Mutating a minibinder against a bacterial DUF192 domain-containing protein

The starting design was a 71-residue minibinder that lay against a bacterial DUF192 domain-containing protein mainly through an extended loop and the helix after it, its second. All structures and binding changes described here were computed, and none was observed in an experiment.

Target sequence: MKHFFVVISFLFIFACQGSHEKKQPSLPPPPSQPTASLATKQGNFVLQLEIANTPEKREQGLMHRTDLGDDKAMLFIWDENVLSSFWMKDTPTALDIIFLNDKKVVTYIAPDNKPLSEDLITPLKPFRYALEVKAGFALKTGLKVGDIIEFSLP

Starting binder sequence: MRRDEAMRELLRVLRRILRKNGIMLEVHLPSPKEVRPFYIIAMAAIKDKASEEEKREIIEAYDRLEESIKQ

The two are predicted to dock like this:
Amino acid sequence: MKHFFVVISFLFIFACQGSHEKKQPSLPPPPSQPTASLATKQGNFVLQLEIANTPEKREQGLMHRTDLGDDKAMLFIWDENVLSSFWMKDTPTALDIIFLNDKKVVTYIAPDNKPLSEDLITPLKPFRYALEVKAGFALKTGLKVGDIIEFSLP
Amino acid sequence: MRRDEAMRELLRVLRRILRKNGIMLEVHLPSPKEVRPFYIIAMAAIKDKASEEEKREIIEAYDRLEESIKQ
Repeated sequence: MKHFFVVISFLFIFACQGSHEKKQPSLPPPPSQPTASLATKQGNFVLQLEIANTPEKREQGLMHRTDLGDDKAMLFIWDENVLSSFWMKDTPTALDIIFLNDKKVVTYIAPDNKPLSEDLITPLKPFRYALEVKAGFALKTGLKVGDIIEFSLP
Repeated sequence: MRRDEAMRELLRVLRRILRKNGIMLEVHLPSPKEVRPFYIIAMAAIKDKASEEEKREIIEAYDRLEESIKQ
């Protein structure tokens, strides 16, 4: 008298449906990169930002930087309206310099500033922000005085 | 030097009066010719905000700088 009970564990082991989650939106996003965005008649444009929000960072600017990409910029920020000058001292990359008021409206564009120049660039009005970008950006994008630039800051 | 003192006085007066009117002066100005644009722009920026006494104080400091250059 021999009774063998074999319990066959049947698996509808469905392979985990999780193979689709490798690109899923539920993962935490990476840390935000600061960006500036603008819309002109020529399209929508996005710049990846470095932030200069201290006196030391603002004075340094893009000095000694040789590798500024076409989609990169430095955003200068003050806590209050400022009267100040810019220059290209120790700055080997030709730049457009874009000045904005406290409403982020472009008030002045200094285009195509020569590398290493110690000539002062002085806006005729107080400003709140300045954007340093590779020379030719304003021409390429059609950015004009009166346009608004939006910032996405962490 | 008299010129250097007149320069420092003008910048001190400008910085004080601009700040009272909500404007920061953030500059490094090594020469008198580099200050003159800021004087013109500062006076324009405070034209409708500063008192006549404040405007006079800036004008007098600037005149002292101009006089020091002639010497």

In the binder's loop, Met24 formed backbone hydrogen bonds with target Asn81 and Leu83. Binder Glu26 made a salt bridge with target Arg58 and hydrogen bonds with target Trp78, Leu83 and Ser84. From the binder's helix, Glu34, Phe38, Ile41 and Ala45 covered target loops at Leu83 to Ser85 and Leu120 to Pro126. Each variant was made from the best design so far, called the parent sequence.

For glutamate in place of binder Leu29, the prediction was an improvement. The loop leucine had only grazed target Leu120, the glutamate found no steady partner, and binder Val27 lost its contact with target Ser84. The contacts did not explain the gain, but Glu29 was carried forward.

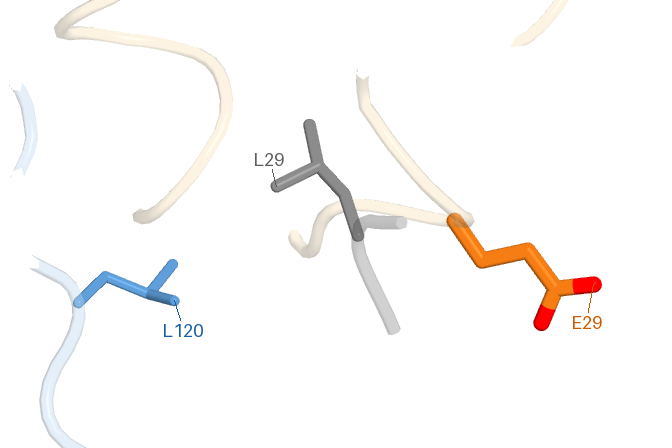
Glutamate (orange) in place of binder Leu29 (gray), with target Leu120 (blue). These views use one predicted model apiece and draw its polar contacts as dashes; the description keeps to bonds found in a majority of the models.

With glutamine in place of binder Arg19, alanine in place of Glu26 and leucine in place of Ile41, predicted binding was far lower. No reliable pose emerged. Binder Arg19 and Glu26 had paired with target Glu80 and Arg58, so losing both salt bridges was a plausible cause.

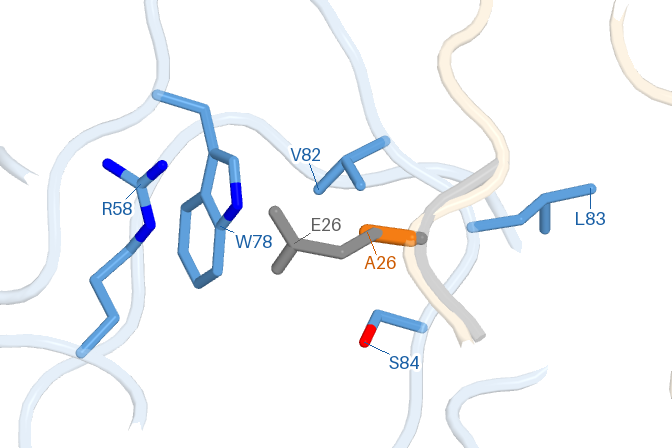
Alanine in place of binder Glu26, with target Arg58, Trp78 and Leu83.

Introducing phenylalanine in place of binder Gly22, proline in place of Glu26 and leucine in place of Ala45 gave much looser modelled binding. The binder could not be placed with confidence. Proline lacks both an acid for target Arg58 and a backbone NH, which may have disrupted the loop's pairing, though the other mutations could have contributed.

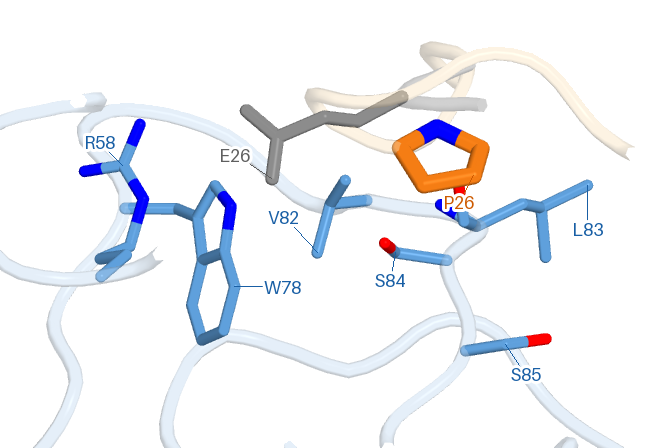
Proline in place of binder Glu26, laid onto the parent's pose, with target Arg58, Trp78 and Leu83.

Checked in silico, tyrosine in place of binder Met24, isoleucine in place of Leu25 and histidine in place of Glu26 looked like a large downgrade. The pose became uncertain. The methionine had rested against target Trp78, Glu80 and Val82, so this variant altered that packing residue and the neighboring charge partner together.

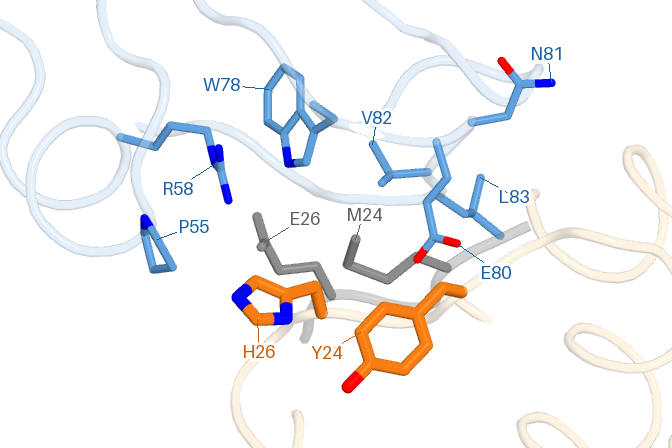
Tyrosine and histidine in place of binder Met24 and Glu26, with target Arg58, Trp78 and Glu80.

Relative to the parent sequence, aspartate in place of binder Phe38 was predicted to bind far worse. The ring had covered target Leu83, Ser84 and Thr122, and no dependable pose remained. A small charged group probably suited this patch poorly, since burying it means stripping away its water.

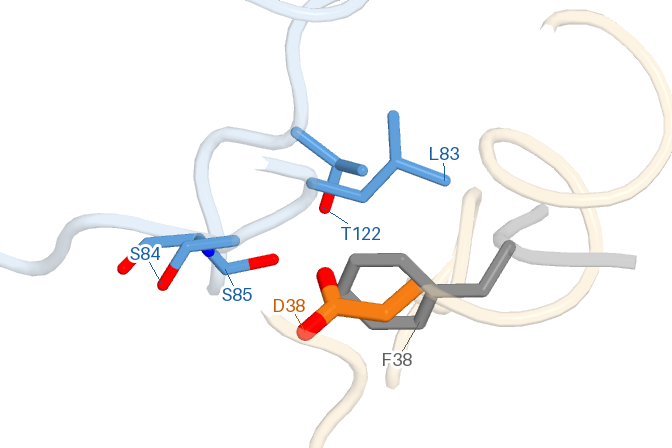
Aspartate in place of binder Phe38, laid onto the parent's pose, with target Leu83, Ser84 and Thr122.

Lysine in place of binder Leu25 was strongly unfavorable for predicted binding. The leucine had only brushed target Leu83, yet the variant had no trustworthy pose. A nonpolar side chain here may have helped seat the loop.

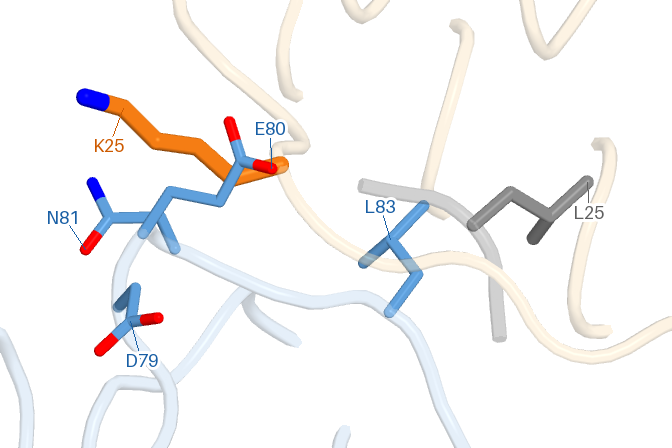
Lysine in place of binder Leu25, laid onto the parent's pose, with target Glu80, Asn81 and Leu83.

The computed verdict on aspartate in place of binder Met1, proline in place of Met24 and leucine in place of Phe38 was a large setback. Position 1 had no steady target contact either way. The proline lost the backbone bond to target Asn81 and the packing against Trp78, while the leucine kept none of the ring's contacts. New contacts from the binder loop to target Ser84 and Ser85 apparently did not compensate.

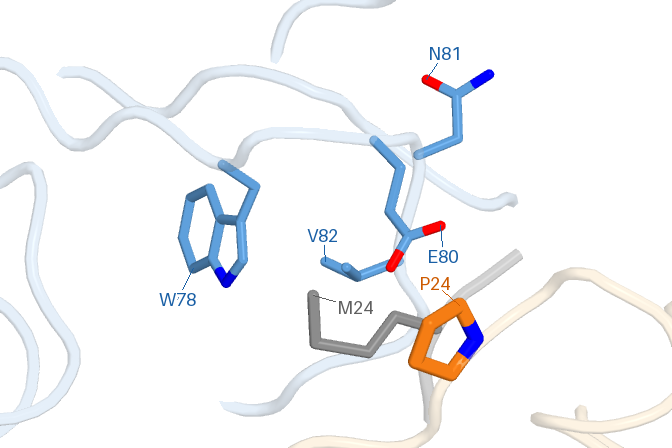
Proline in place of binder Met24, with target Trp78, Glu80, Asn81 and Val82.

For aspartate in place of binder Arg19, isoleucine in place of Leu25 and aspartate in place of Glu26, expected binding was far lower. With no reliable pose, the reasons were conjectural: binder Asp19 might have repelled target Glu80, and binder Asp26 might have fallen short of target Arg58.

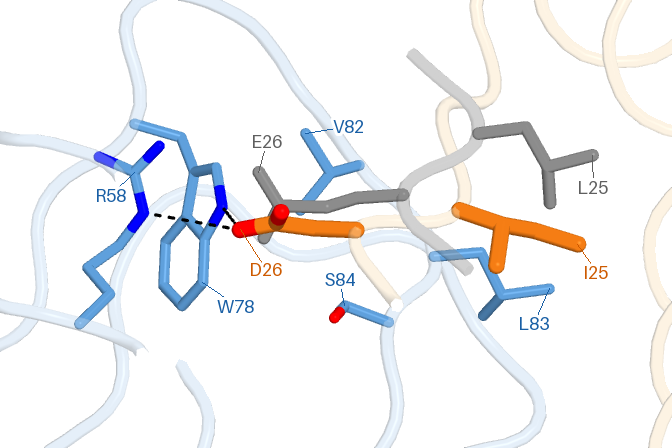
Isoleucine and aspartate in place of binder Leu25 and Glu26, with target Arg58, Trp78 and Leu83.

Putting aspartate in place of binder Glu34 gave looser predicted binding. Both acids lay against target Leu120, so the contacts left this loss unexplained. Aspartate's lower helix propensity was one possible reason.

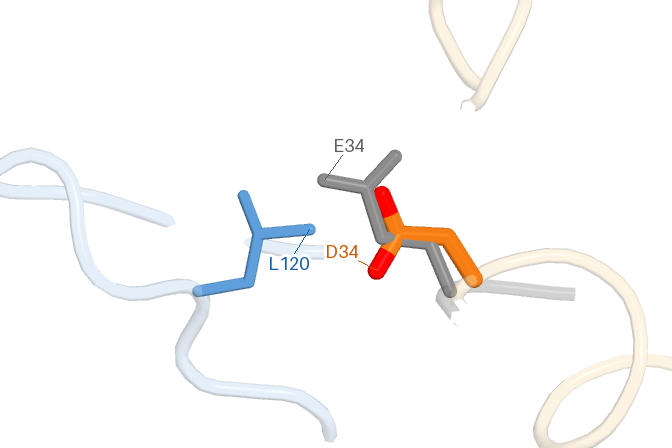
Aspartate in place of binder Glu34, with target Leu120.

In silico, serine in place of binder Ala44 looked like an upgrade. Neither residue steadily touched the target from this helix position. Elsewhere, binder Glu26 gained contacts with target Ser84, and binder His28 gained a hydrogen bond to target Glu59, suggesting an indirect effect. Ser44 joined the parent sequence.

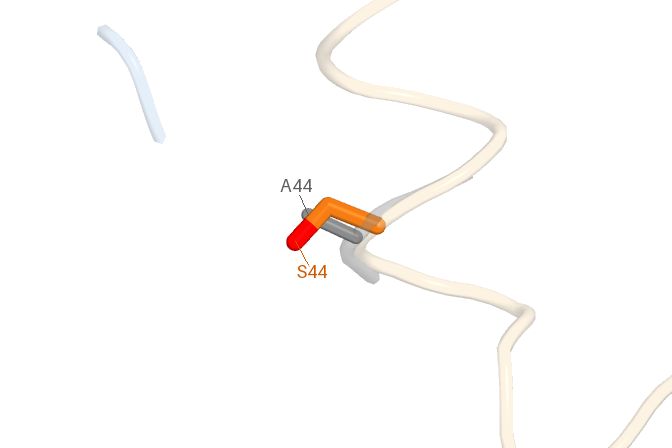
Serine in place of binder Ala44, with no target residue near enough to draw.

Compared with the parent sequence, arginine in place of binder Glu34, aspartate in place of Phe38 and leucine in place of Ile41 were predicted to bind far worse. All three positions had faced the target, and the pose was now unresolved. Asp38, already damaging alone, could have accounted for this.

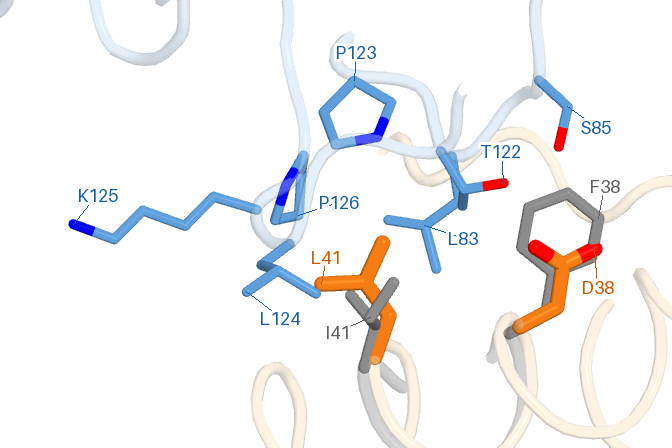
Aspartate and leucine in place of binder Phe38 and Ile41, laid onto the parent's pose, with target Leu83, Thr122 and Leu124.

Phenylalanine in place of binder His28 was unfavorable for modelled binding. The histidine had hydrogen-bonded to target Glu59, Ser84 and the backbone of Ser85. The nonpolar ring could not make those bonds and found no steady contact in return, which likely explained the loss.

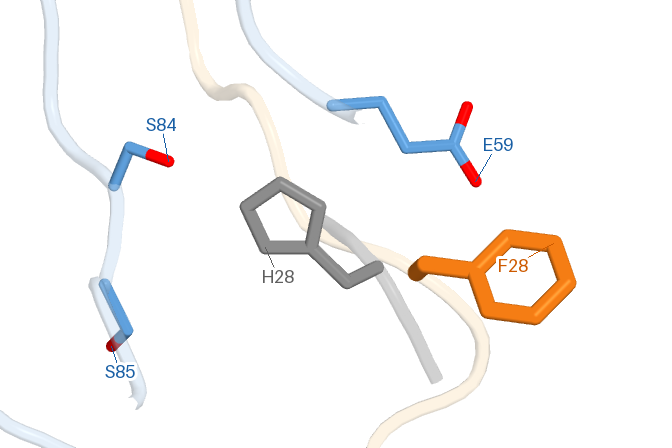
Phenylalanine in place of binder His28, with target Glu59, Ser84 and Ser85.

The predicted result of isoleucine in place of binder Glu34, leucine in place of Phe38 and alanine in place of Ile41 was an improvement. The isoleucine still met target Leu120, the leucine target Leu83, Ser84 and Thr122, and the alanine target Leu83 and Leu124. Binder Lys33 gained a hydrogen bond to the backbone of target Glu118. A less bulky, nonpolar helix face may have fitted better. All three mutations were kept, with their separate contributions unknown.

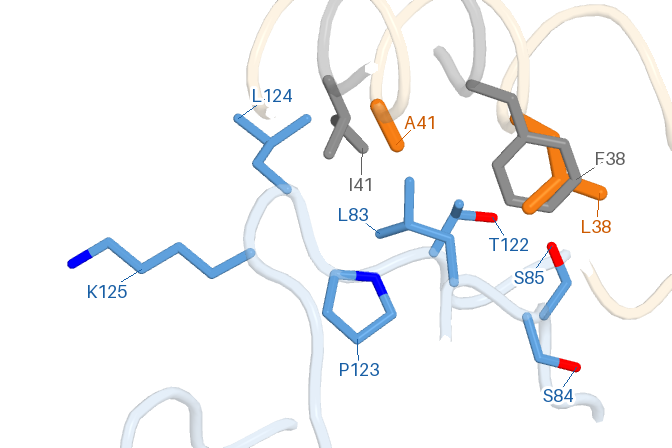
Leucine and alanine in place of binder Phe38 and Ile41, with target Leu83, Thr122 and Leu124.

For phenylalanine in place of binder His28 in this new parent sequence, computed binding was about steady. Here the histidine had only skimmed target Glu59, so there was presumably less to lose. The ring settled against target Pro55, Arg58 and Glu59, while binder Glu26 lost a hydrogen bond to target Ser84.

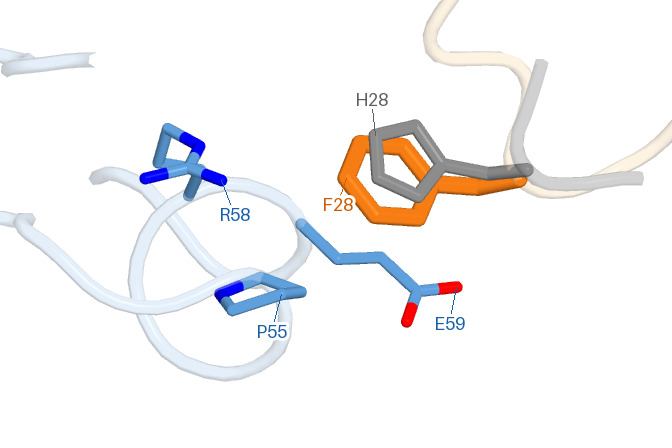
Phenylalanine in place of binder His28, with target Pro55, Arg58 and Glu59.

Introducing alanine in place of each of binder Met7, Met24 and Val35 left predicted binding roughly unchanged. Positions 7 and 35 had no steady target contacts. Binder Ala24 kept the packing against target Glu80 and Val82 and the backbone bonds to Asn81 and Leu83, suggesting that backbone mattered more here than side-chain length. The parent sequence stood.

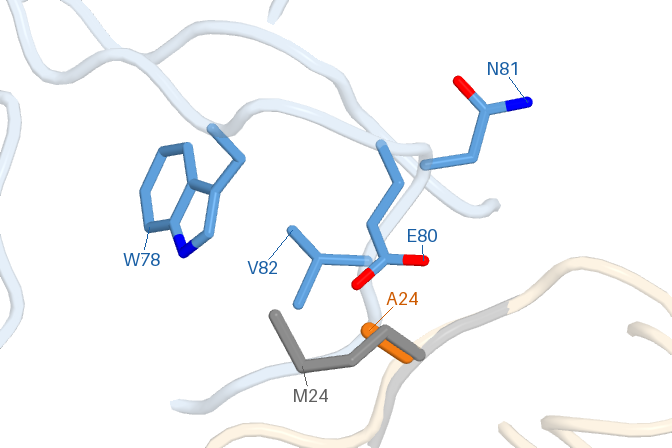
Alanine in place of binder Met24, with target Trp78, Glu80, Asn81 and Val82.

Checked computationally, tyrosine in place of binder Asn21, phenylalanine in place of His28 and alanine in place of Pro37 looked like an upgrade. The ring again met target Pro55, Arg58 and Glu59 and, as with that mutation alone, binder Glu29 paired with target Lys89 and binder Ile34 reached target Trp87. Position 21 had no steady contact, position 37 stayed against target Thr122, and binder Ser44 gained a hydrogen bond to the backbone of target Leu124. Because Phe28 alone had been neutral in this parent, the other mutations probably contributed, perhaps by relieving the helix of a proline. All three were carried forward.

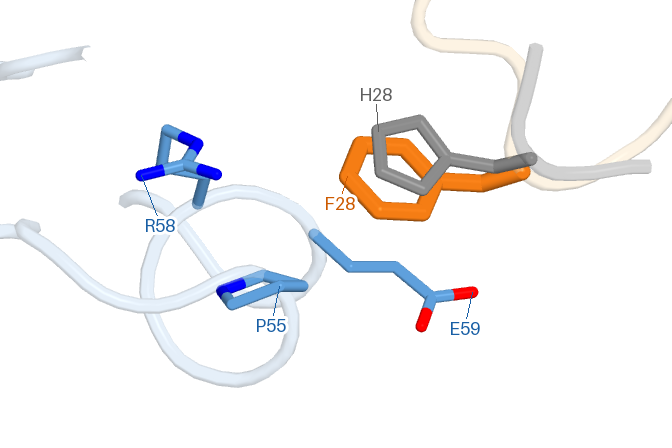
Phenylalanine in place of binder His28, with target Pro55, Arg58 and Glu59.

Relative to the parent sequence, asparagine in place of binder Leu25 was expected to bind worse. Packing against target Leu83 dwindled to glancing contact with it and Val82. As with lysine, a polar group seemed a poor match for these nonpolar neighbors.

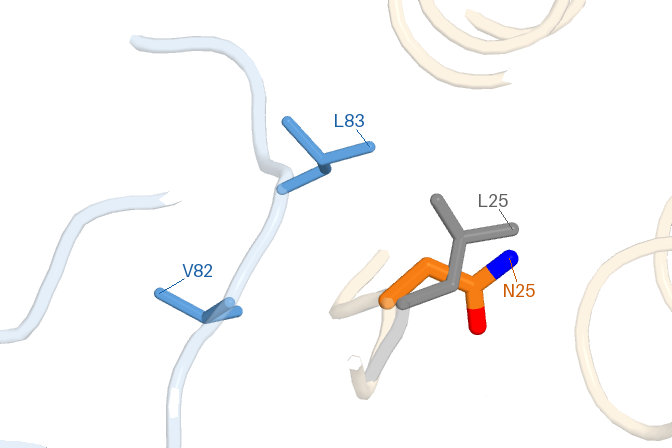
Asparagine in place of binder Leu25, with target Val82 and Leu83.

Phenylalanine in place of binder Leu25 was about neutral for predicted binding. It preserved the nonpolar contact with target Leu83, though binder Leu18 lost its own contact there. The extra bulk seemed tolerable, but the parent sequence kept leucine.

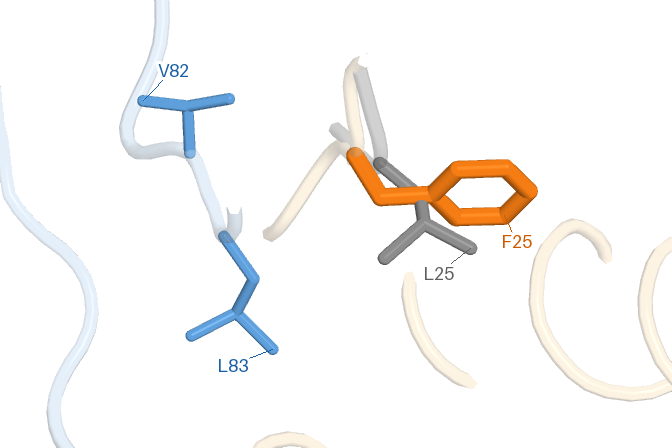
Phenylalanine in place of binder Leu25, with target Val82 and Leu83.

For tyrosine in place of binder Glu26, methionine in place of Phe28 and tyrosine in place of Ala41, the prediction was a large setback. No credible pose was found. The acid that paired with target Arg58 was gone, and binder Tyr41 may have crowded target Leu83 and Leu124.

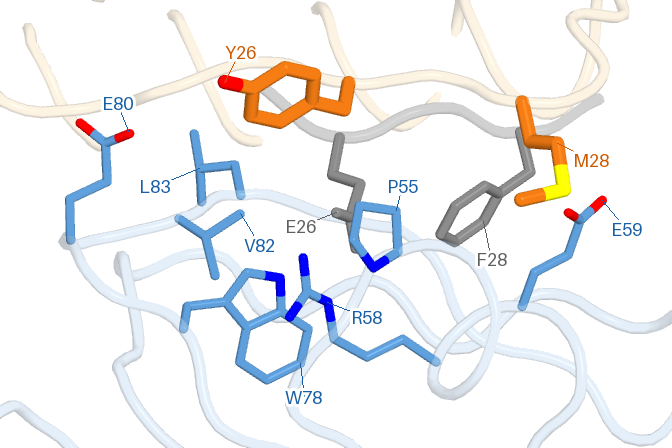
Tyrosine and methionine in place of binder Glu26 and Phe28, laid onto the parent's pose, with target Pro55, Arg58 and Trp78.

The best design overall carried Tyr21, Phe28, Glu29, Ile34, Ala37, Leu38, Ala41 and Ser44. Its interface was confidently modelled, and it was predicted to bind far better than the starting design.

Final binder sequence: MRRDEAMRELLRVLRRILRKYGIMLEVFEPSPKIVRALYIAAMSAIKDKASEEEKREIIEAYDRLEESIKQ

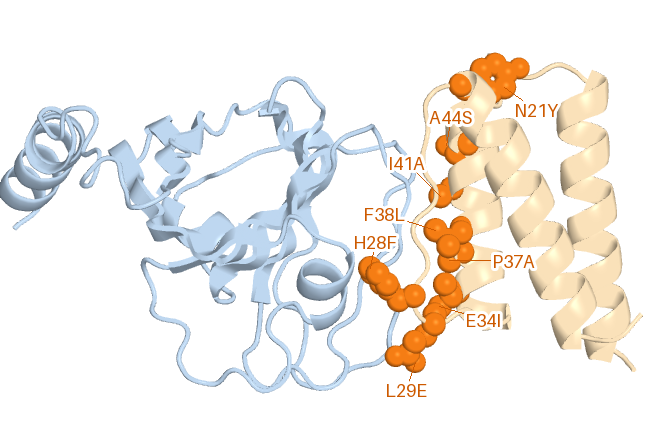
The final complex, with the target pale blue, the binder pale orange and the mutated side chains as orange spheres.

The predictions favored a binder loop whose backbone paired with target Asn81 and Leu83, with methionine or alanine at binder position 24, leucine or phenylalanine at 25, and glutamate at 26 facing target Arg58 and Trp78. Every variant lacking that glutamate fared far worse, although each carried other mutations. Phenylalanine at binder position 28 suited the target helix around Pro55 only after the binder's helix face had changed, and glutamate at 29 could then pair with target Lys89.

Along that face, the predictions favored a nonpolar set of modest size: isoleucine at 34, leucine at 38 and alanines at 37, 41 and 45, with serine at 44 bonding to the target backbone. They argued against lysine or asparagine at 25, aspartate at 34 or 38 and, less certainly, proline in the paired loop.